# Editing a minibinder against UPF0248 protein DRP03_01165

The target is UPF0248 protein DRP03_01165 from Candidatus Aenigmatarchaeota archaeon.

Target sequence: MVYNTINKLKWTNKLGRCKIIFVHRGATNNIKTISGDQITEVRKTYFCYKSNGKETFIPYHRVKMIKIDGRVIWKRLRRSG

Starting binder sequence: DKSMNEVKQELINIVKRGIESEEEEFSNSFLNEFEDKLEEFMDFFFDEGLIDSKKVQKELEFMQELLDNEYVTKSELRDLLKILQQ

Structure prediction before any mutation:
């Protein structure tokens, strides 16, 4: 699901308009947001992004939300208990 | 912090419980527990850089599919168990 969304954005040249919100240890509230134009590689189970010259590998299960132009286009849903 | 083997064993125990359940549908509580542990297990591959082999990539694809689906079947849990116990 996340792969299909990110891959579609890549193929349609829309990564620069999107924000990817994901779990990242050490960030404020363990959540980090990147611009889609920081993404360097899209694989079936993870993407890579570059920040400050460093590449980081993010598995798709860490992704919480994807926005384009400020609108939510994908959001991880949790089963109610 | 738990080791990869400890997390793997915890996941095996959860998977076996699902396979052995008499219920036809898994509860939301079970599905959340299963998915949380599966995510924890998958993180070791990325934290330890174990993602380059084609075999591991296919196993991660299968695991990601289980996380992406709204439901998991006992047949899928049995397939996962085979991967975990290899």
């Amino acid at each position: 699901m996340v792969y299909n969304t990110i891959n579609k954005l890549k193929w349609t040249n829309k990564l620069g308009r999107c924000k990817i919100i994901f779990v990242h240890r050490g960030a404020t509230n363990n959540i980090k947001t990147i611009s889609g134009d920081q993404i360097t590689e899209v694989r079936k189970t993870y993407f890579c992004y570059k920040s400050n010259g460093k590449e980081t590998f993010i598995p798709y299960h860490r992704v919480k939300m994807i926005k384009i132009d400020g609108r939510v286009i994908w959001k991880r849903l949790r089963r109610s208990g | 912090d738990k080791s990869m083997n400890e997390v793997k064993q915890e996941l095996i125990n959860i998977v076996k419980r699902g396979i052995e359940s008499e219920e036809e549908e898994f509860s939301n509580s079970f599905l959340n527990e299963f998915e949380d542990k599966l995510e924890e297990f998958m993180d070791f591959f990325f934290d330890e850089g174990l993602i380059d082999s084609k075999k591991v990539q296919k196993e991660l694809e299968f695991m990601q599919e289980l996380l992406d689906n709204e439901y998991v079947t006992k047949s899928e849990l049995r397939d996962l168990l085979k991967i975990l116990q290899q």

Every structure and binding outcome here is a computed prediction, with no measurement behind it.

1. E39K/I51V/Q57A leaves predicted affinity about the same. On binder helix 2, K39 lies against target H61 as the glutamate did, despite the reversed charge. The shorter V51, in the following loop, keeps target Y46 but loses target F57, which binder F46 now reaches. A57 only grazes target T45, where the glutamine had no steady contact. Binder Q64 also meets target Y60, and binder D68 pairs with target R76, so gains and losses may cancel. The starting design remains the parent.

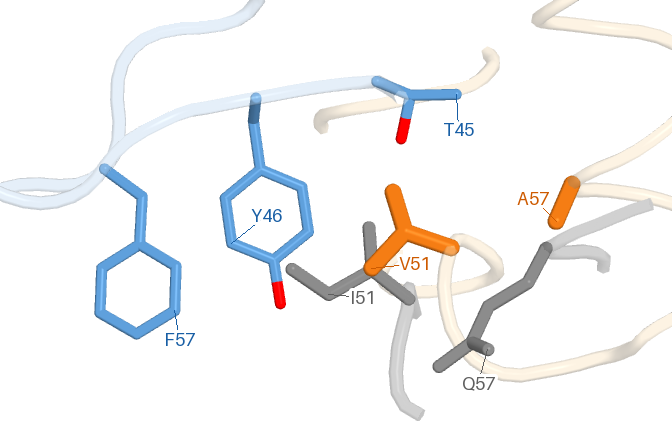
I51V and Q57A near target T45, Y46 and F57, with old side chains in gray, new ones in orange and target residues in blue. In every panel, a dashed line is a polar contact in that particular model; the discussion ignores those that don't recur across predictions.

2. N28L/E35S/L60I is predicted to be harmless, though it brings no gain and is not kept. On helix 2, L28 still rests against target R79 but cannot make the asparagine's hydrogen bond to the target S80 backbone, and S35 gives up the salt bridge to R79. On helix 3, I60 covers target T45 as leucine did. New hydrogen bonds, from the binder I51 backbone to target T45 and from binder D52 to target Y46, may compensate.

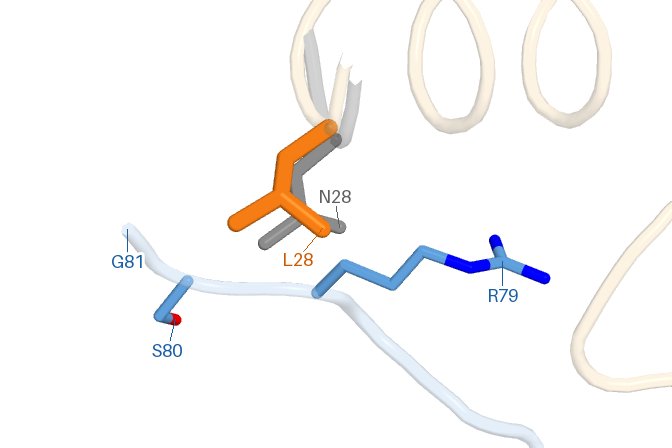
N28L beside target R79, S80 and G81, with the old binder superposed on the new pose.

3. With E35K/F46A/D47E, computed binding goes down. All the edits are on helix 2. K35 replaces the salt bridge to target R79 with a positive charge on the fringe of target R78. A46 still touches target P59 but, without a ring, loses target Y46. E47 keeps the aspartate's bridge to target R25 and drops the one to R62. Each loss is a plausible cause, and the parent stays.

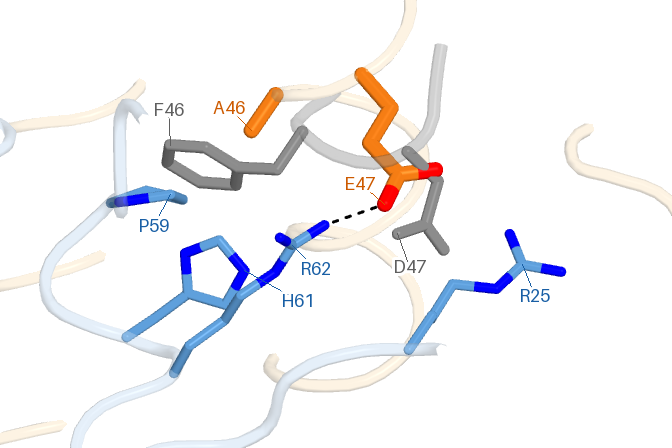
F46A and D47E with target R25, P59, H61 and R62, the old binder overlaid on the new pose.

4. L31V/E39D/D47A is predicted to impair binding and is set aside. V31, on helix 2, still meets target R79, while the shorter D39 hardly reaches target H61. A47 has no carboxylate to offer target R25 and R62, and loses steady contact altogether. I suspect those salt bridges matter most, although the edits are not separated.

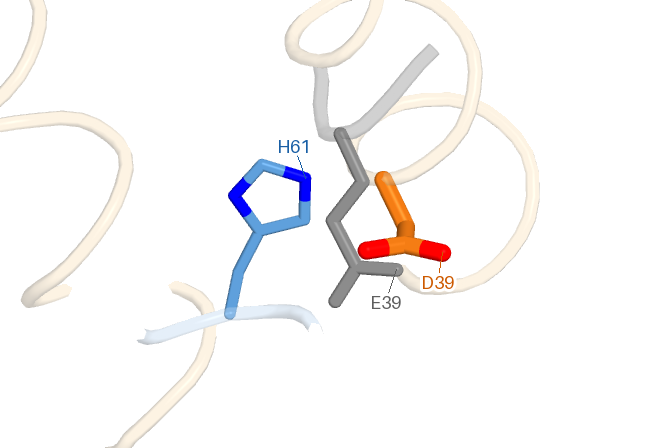
E39D next to target H61.

5. For L31E/F46I/Q64W, predicted affinity is much lower, and the binder cannot be placed reliably, so we have only the parent's contacts to reason from. There, L31 lies along target R79, F46 sits against target Y46 and P59, and Q64, on helix 3, lightly brushes target T45, Y60 and H61. Isoleucine may cover the tyrosine and proline less well than a flat ring, and tryptophan may be too large for the glutamine's place. None of the edits is kept.

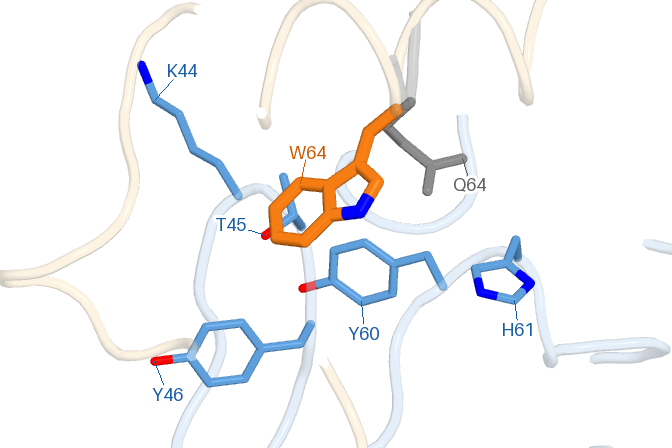
Q64W among target K44, T45, Y46, Y60 and H61, with the variant superposed on the parent's pose.

6. Computed binding goes down sharply with L31M/L60F/Q64F, again without a trustworthy pose. Methionine is a mild replacement for the leucine beside target R79. The phenylalanines, however, sit a turn apart on helix 3, where the parent faces target T45, and together they could crowd that surface. The parent is unchanged.

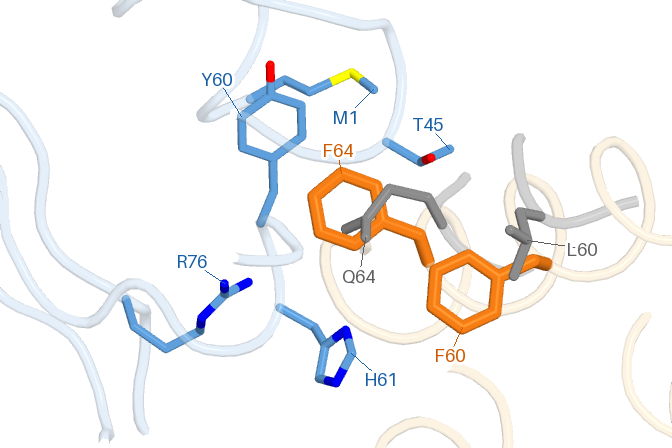
Q64F and L60F with target M1, T45, Y60, H61 and R76.

7. N28T/F46I/L60Q is predicted to be harmful and is dropped. The pose is uncertain, so the new contacts are unknown. The edits replace the asparagine that bonds to the target S80 backbone, remove the ring beside target Y46 and P59, and put a polar amide where leucine covered target T45. F46I recurs from variant 5, which makes it a suspect without proving it responsible.

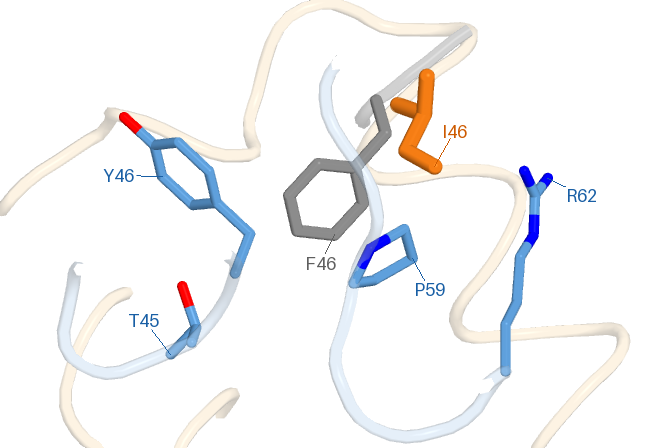
F46I near target T45, Y46, P59 and R62.

8. Predicted affinity decreases greatly with D36Y/E39S/E61D, and no dependable complex emerges. In the parent, D36 on helix 2 pairs with target R78, E39 lies against target H61, and E61 on helix 3 touches target K44 and T45. Tyrosine cannot form that salt bridge, and the other replacements are shorter, so the binder may lose its hold in several places at once. We keep the parent.

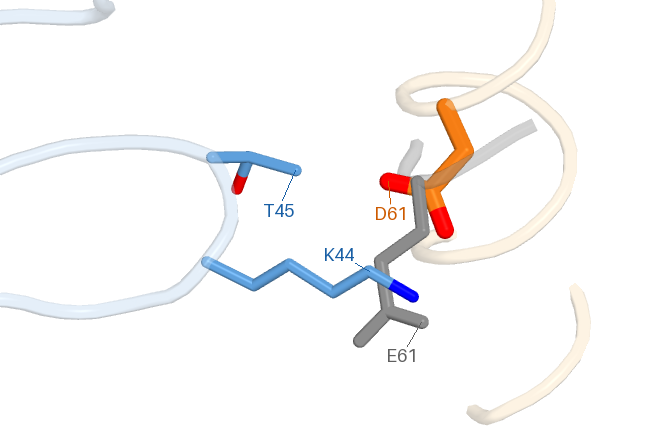
E61D beside target K44 and T45.

9. N32Y/E39H/Q64F gives lower predicted affinity and no reliable pose, and it is not carried forward. The parent's N32, on helix 2, sits against target R78 and hydrogen-bonds to the R79 backbone, an arrangement that the much longer tyrosine is unlikely to reproduce. H39 puts a ring where glutamate met target H61. Once more, an aromatic residue at binder position 64 accompanies a loss.

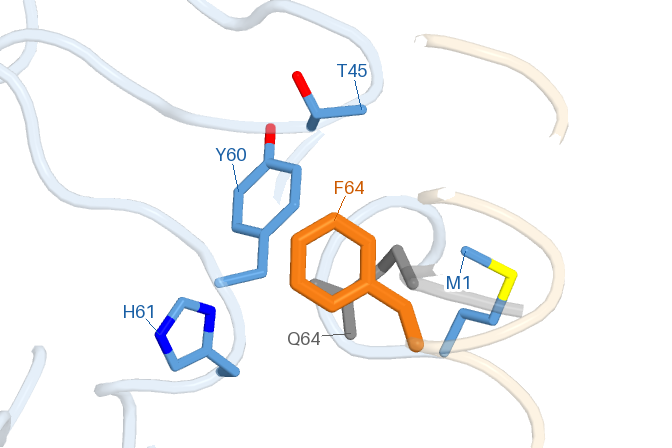
Q64F with target M1, T45, Y60 and H61.

10. E39K/E70G/S75K is predicted to improve binding, and it becomes the parent. K39 keeps the contact with target H61, although its charge lies close to that of target R76. G70, in the loop after helix 3, retains the backbone hydrogen bond to target R79, which needs no side chain. Position 75, on helix 4, has no steady target contact before or after. Binder N32 gains a further hydrogen bond to R79, perhaps because glycine lets the nearby loop adjust. E39K was also in the neutral variant 1, so I would not credit it alone.

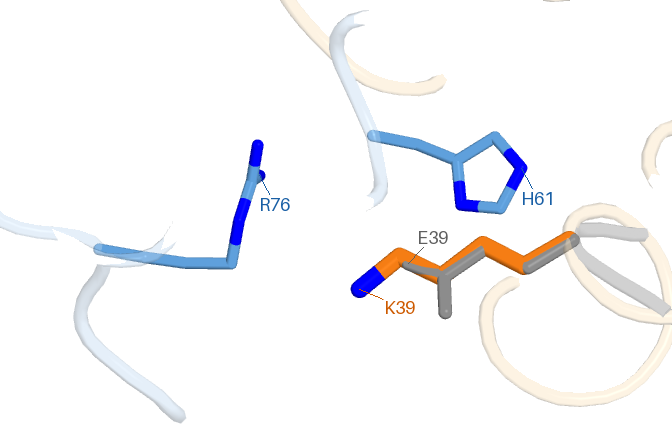
E39K near target H61 and R76.

11. With E35Q/K39V, predicted affinity decreases, and the parent stays. Q35 trades the salt bridge to target R79 for contact with target R76 and a hydrogen bond to the L77 backbone. V39 removes the like-charge pairing but scarcely reaches target H61. Binder N32 loses its added bond to R79, and binder F46 shifts from target Y46 toward F57 and R62. Since E35S was tolerated in variant 2, this wider rearrangement may matter more than the salt bridge alone.

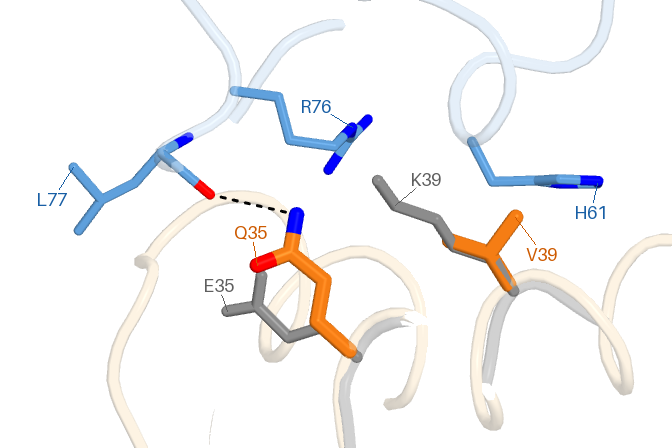
E35Q and K39V with target H61, R76 and L77, the old binder superposed on the new pose.

12. E35A/F46P/D47L is predicted to be very harmful, leaving the binding mode unresolved. It removes the acids that pair with target R79, R25 and R62, along with the ring against target Y46 and P59. Proline also lacks the backbone NH that a helix uses, so it may distort the end of helix 2. The variant is discarded.

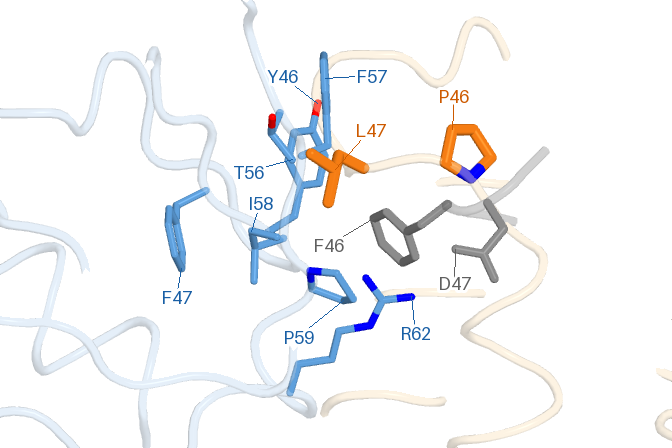
F46P and D47L with target Y46, F47, T56, F57, I58, P59 and R62, the variant overlaid on the parent's pose.

13. Under E35D/D43Y/N69V, computed binding goes down steeply, the placement is unreliable, and nothing is kept. The parent's D43, on helix 2, hydrogen-bonds to target H61 and forms a salt bridge with R62, a job poorly suited to a bulky, neutral tyrosine. D35 keeps its charge but has less reach toward target R79. N69, at the end of helix 3, had no steady contact, so D43Y is my main suspect.

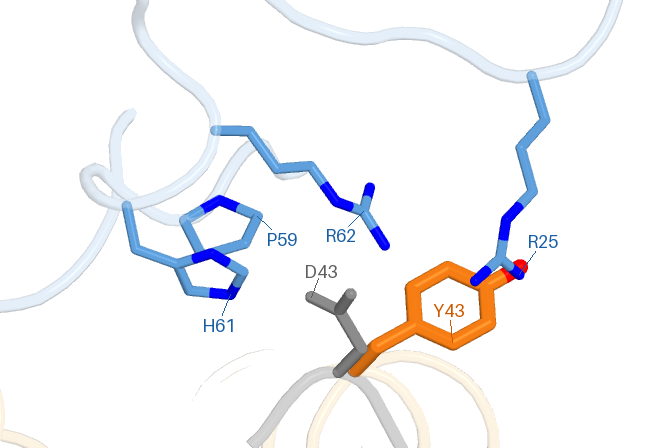
D43Y among target R25, P59, H61 and R62, with the variant superposed on the parent's pose.

14. Predicted affinity is higher with I51V/V56G, and both edits pass into the parent. V51 leaves target Y46 and F57 and only skims T45, while position 56, on helix 3, has no steady contact as either residue. The gains lie elsewhere: binder F46 takes up target F57, and binder Q64 bonds to the target T45 backbone and touches Y60. Binder K39 moves away from target H61 and R76. Smaller side chains may let the helices settle differently, though I51V brought no net gain in the combination of variant 1.

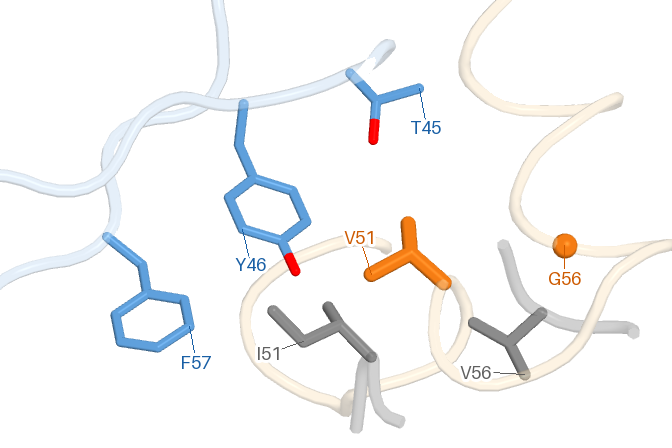
I51V and V56G near target T45, Y46 and F57.

15. F30Y/D52F/L60A is predicted to impair binding and is not adopted. Position 30, on helix 2, remains without steady contact. In the loop, F52 reaches target Y46 and F57, which the aspartate did not, and A60 still touches target T45. But binder Q64 leaves T45 for the target H61 backbone, and binder K39 again approaches target R76. The new aromatic contact apparently does not make up for these shifts.

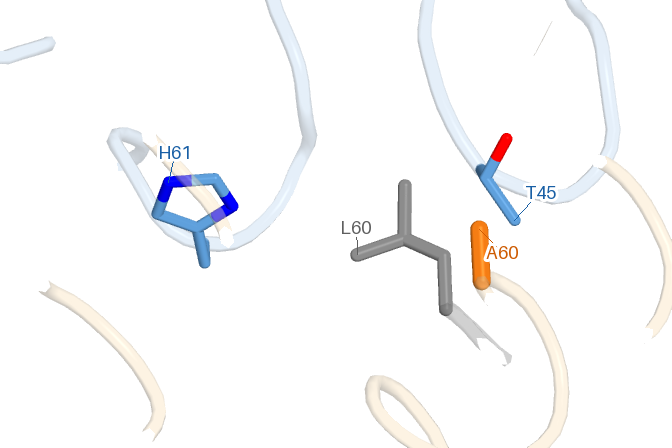
L60A with target T45 and H61.

16. Predicted affinity increases with E24K/M42N/Q57A, which becomes the parent. K24, in the loop before helix 2, has no steady target contact, nor did the glutamate. A57 grazes target T45 much as the glutamine did. N42, on helix 2, stays against target H61, and that histidine gains hydrogen bonds from binder Q64 and the binder D43 backbone. A smaller, polar neighbor may give it room to make them. The gain comes even though binder E61 loses target K44 and T45, and binder K39 nears target R76.

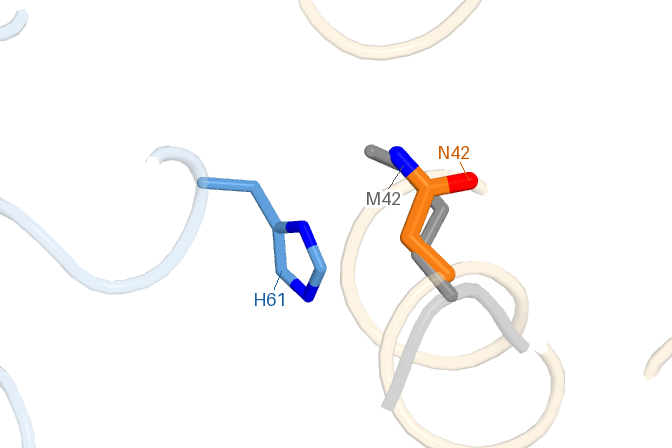
M42N beside target H61.

17. E20A/N42M/D52F lowers predicted affinity, so the parent stands. Position 20, on helix 1, has no steady contact either way. M42 still touches target H61, but binder Q64 loses its hydrogen bond to that histidine, and binder D68 loses one to the target V2 backbone. F52 again meets target Y46 and F57 without a net benefit. The result fits a preference for asparagine at binder position 42, though D52F, shared with variant 15, could also be responsible.

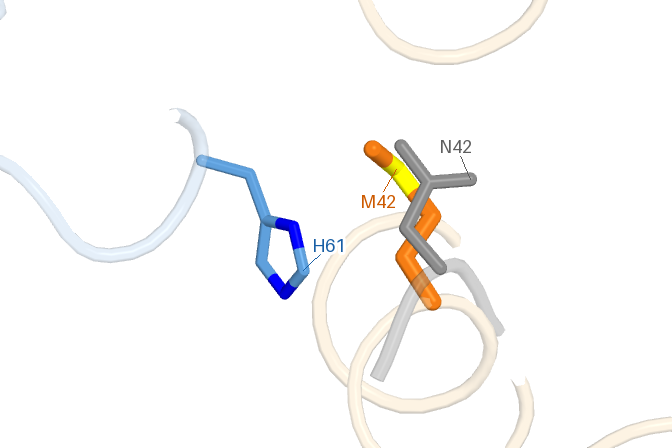
N42M beside target H61.

The best design is variant 16, with much higher predicted affinity than the start. It carries E24K/E39K/M42N/I51V/V56G/Q57A/E70G/S75K.

Final binder sequence: DKSMNEVKQELINIVKRGIESEEKEFSNSFLNEFEDKLKEFNDFFFDEGLVDSKKGAKELEFMQELLDNGYVTKKELRDLLKILQQ

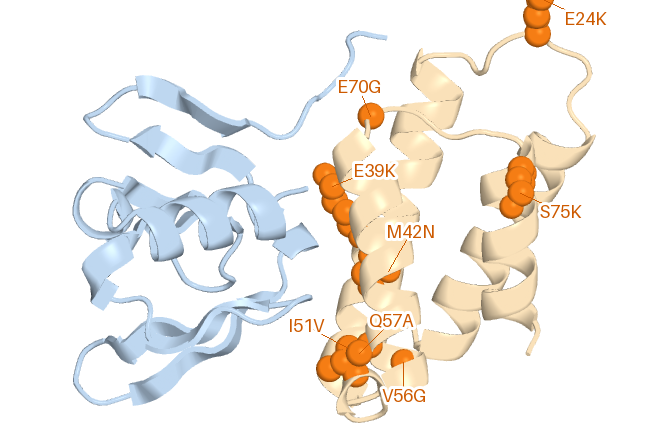
The whole final complex, with the target in pale blue, the binder in pale orange and the side chains that differ from the start as orange spheres.

The predictions favor a binder that meets this target's arginines with acids, mainly from helices 2 and 3. In the confidently modelled final interface, binder E35, D36 and D68 pair with target R79, R78 and R76, while binder D43 and D47 share target R62. Binder N28 and N32 and the G70 backbone add hydrogen bonds around target R79 and S80, with binder L31 lying along the arginine. The N28 and E35 side chains were replaceable in one combination, and binder K39 is tolerated despite the nearby positive charge.

For the rest of the site, the predictions favor an aromatic ring at binder position 46 against target Y46, F57 and P59, and leucine or isoleucine at binder position 60 against target T45. Target H61 seems best served by modestly sized polar groups, namely binder N42, D43 and Q64, the last also bonding to the target T45 backbone. They argue against replacing binder F46, D36, D43 or D47, and against aromatic residues at binder positions 52 and 64. Because every variant combines edits, these are inferred preferences, firmest where the same pattern recurs.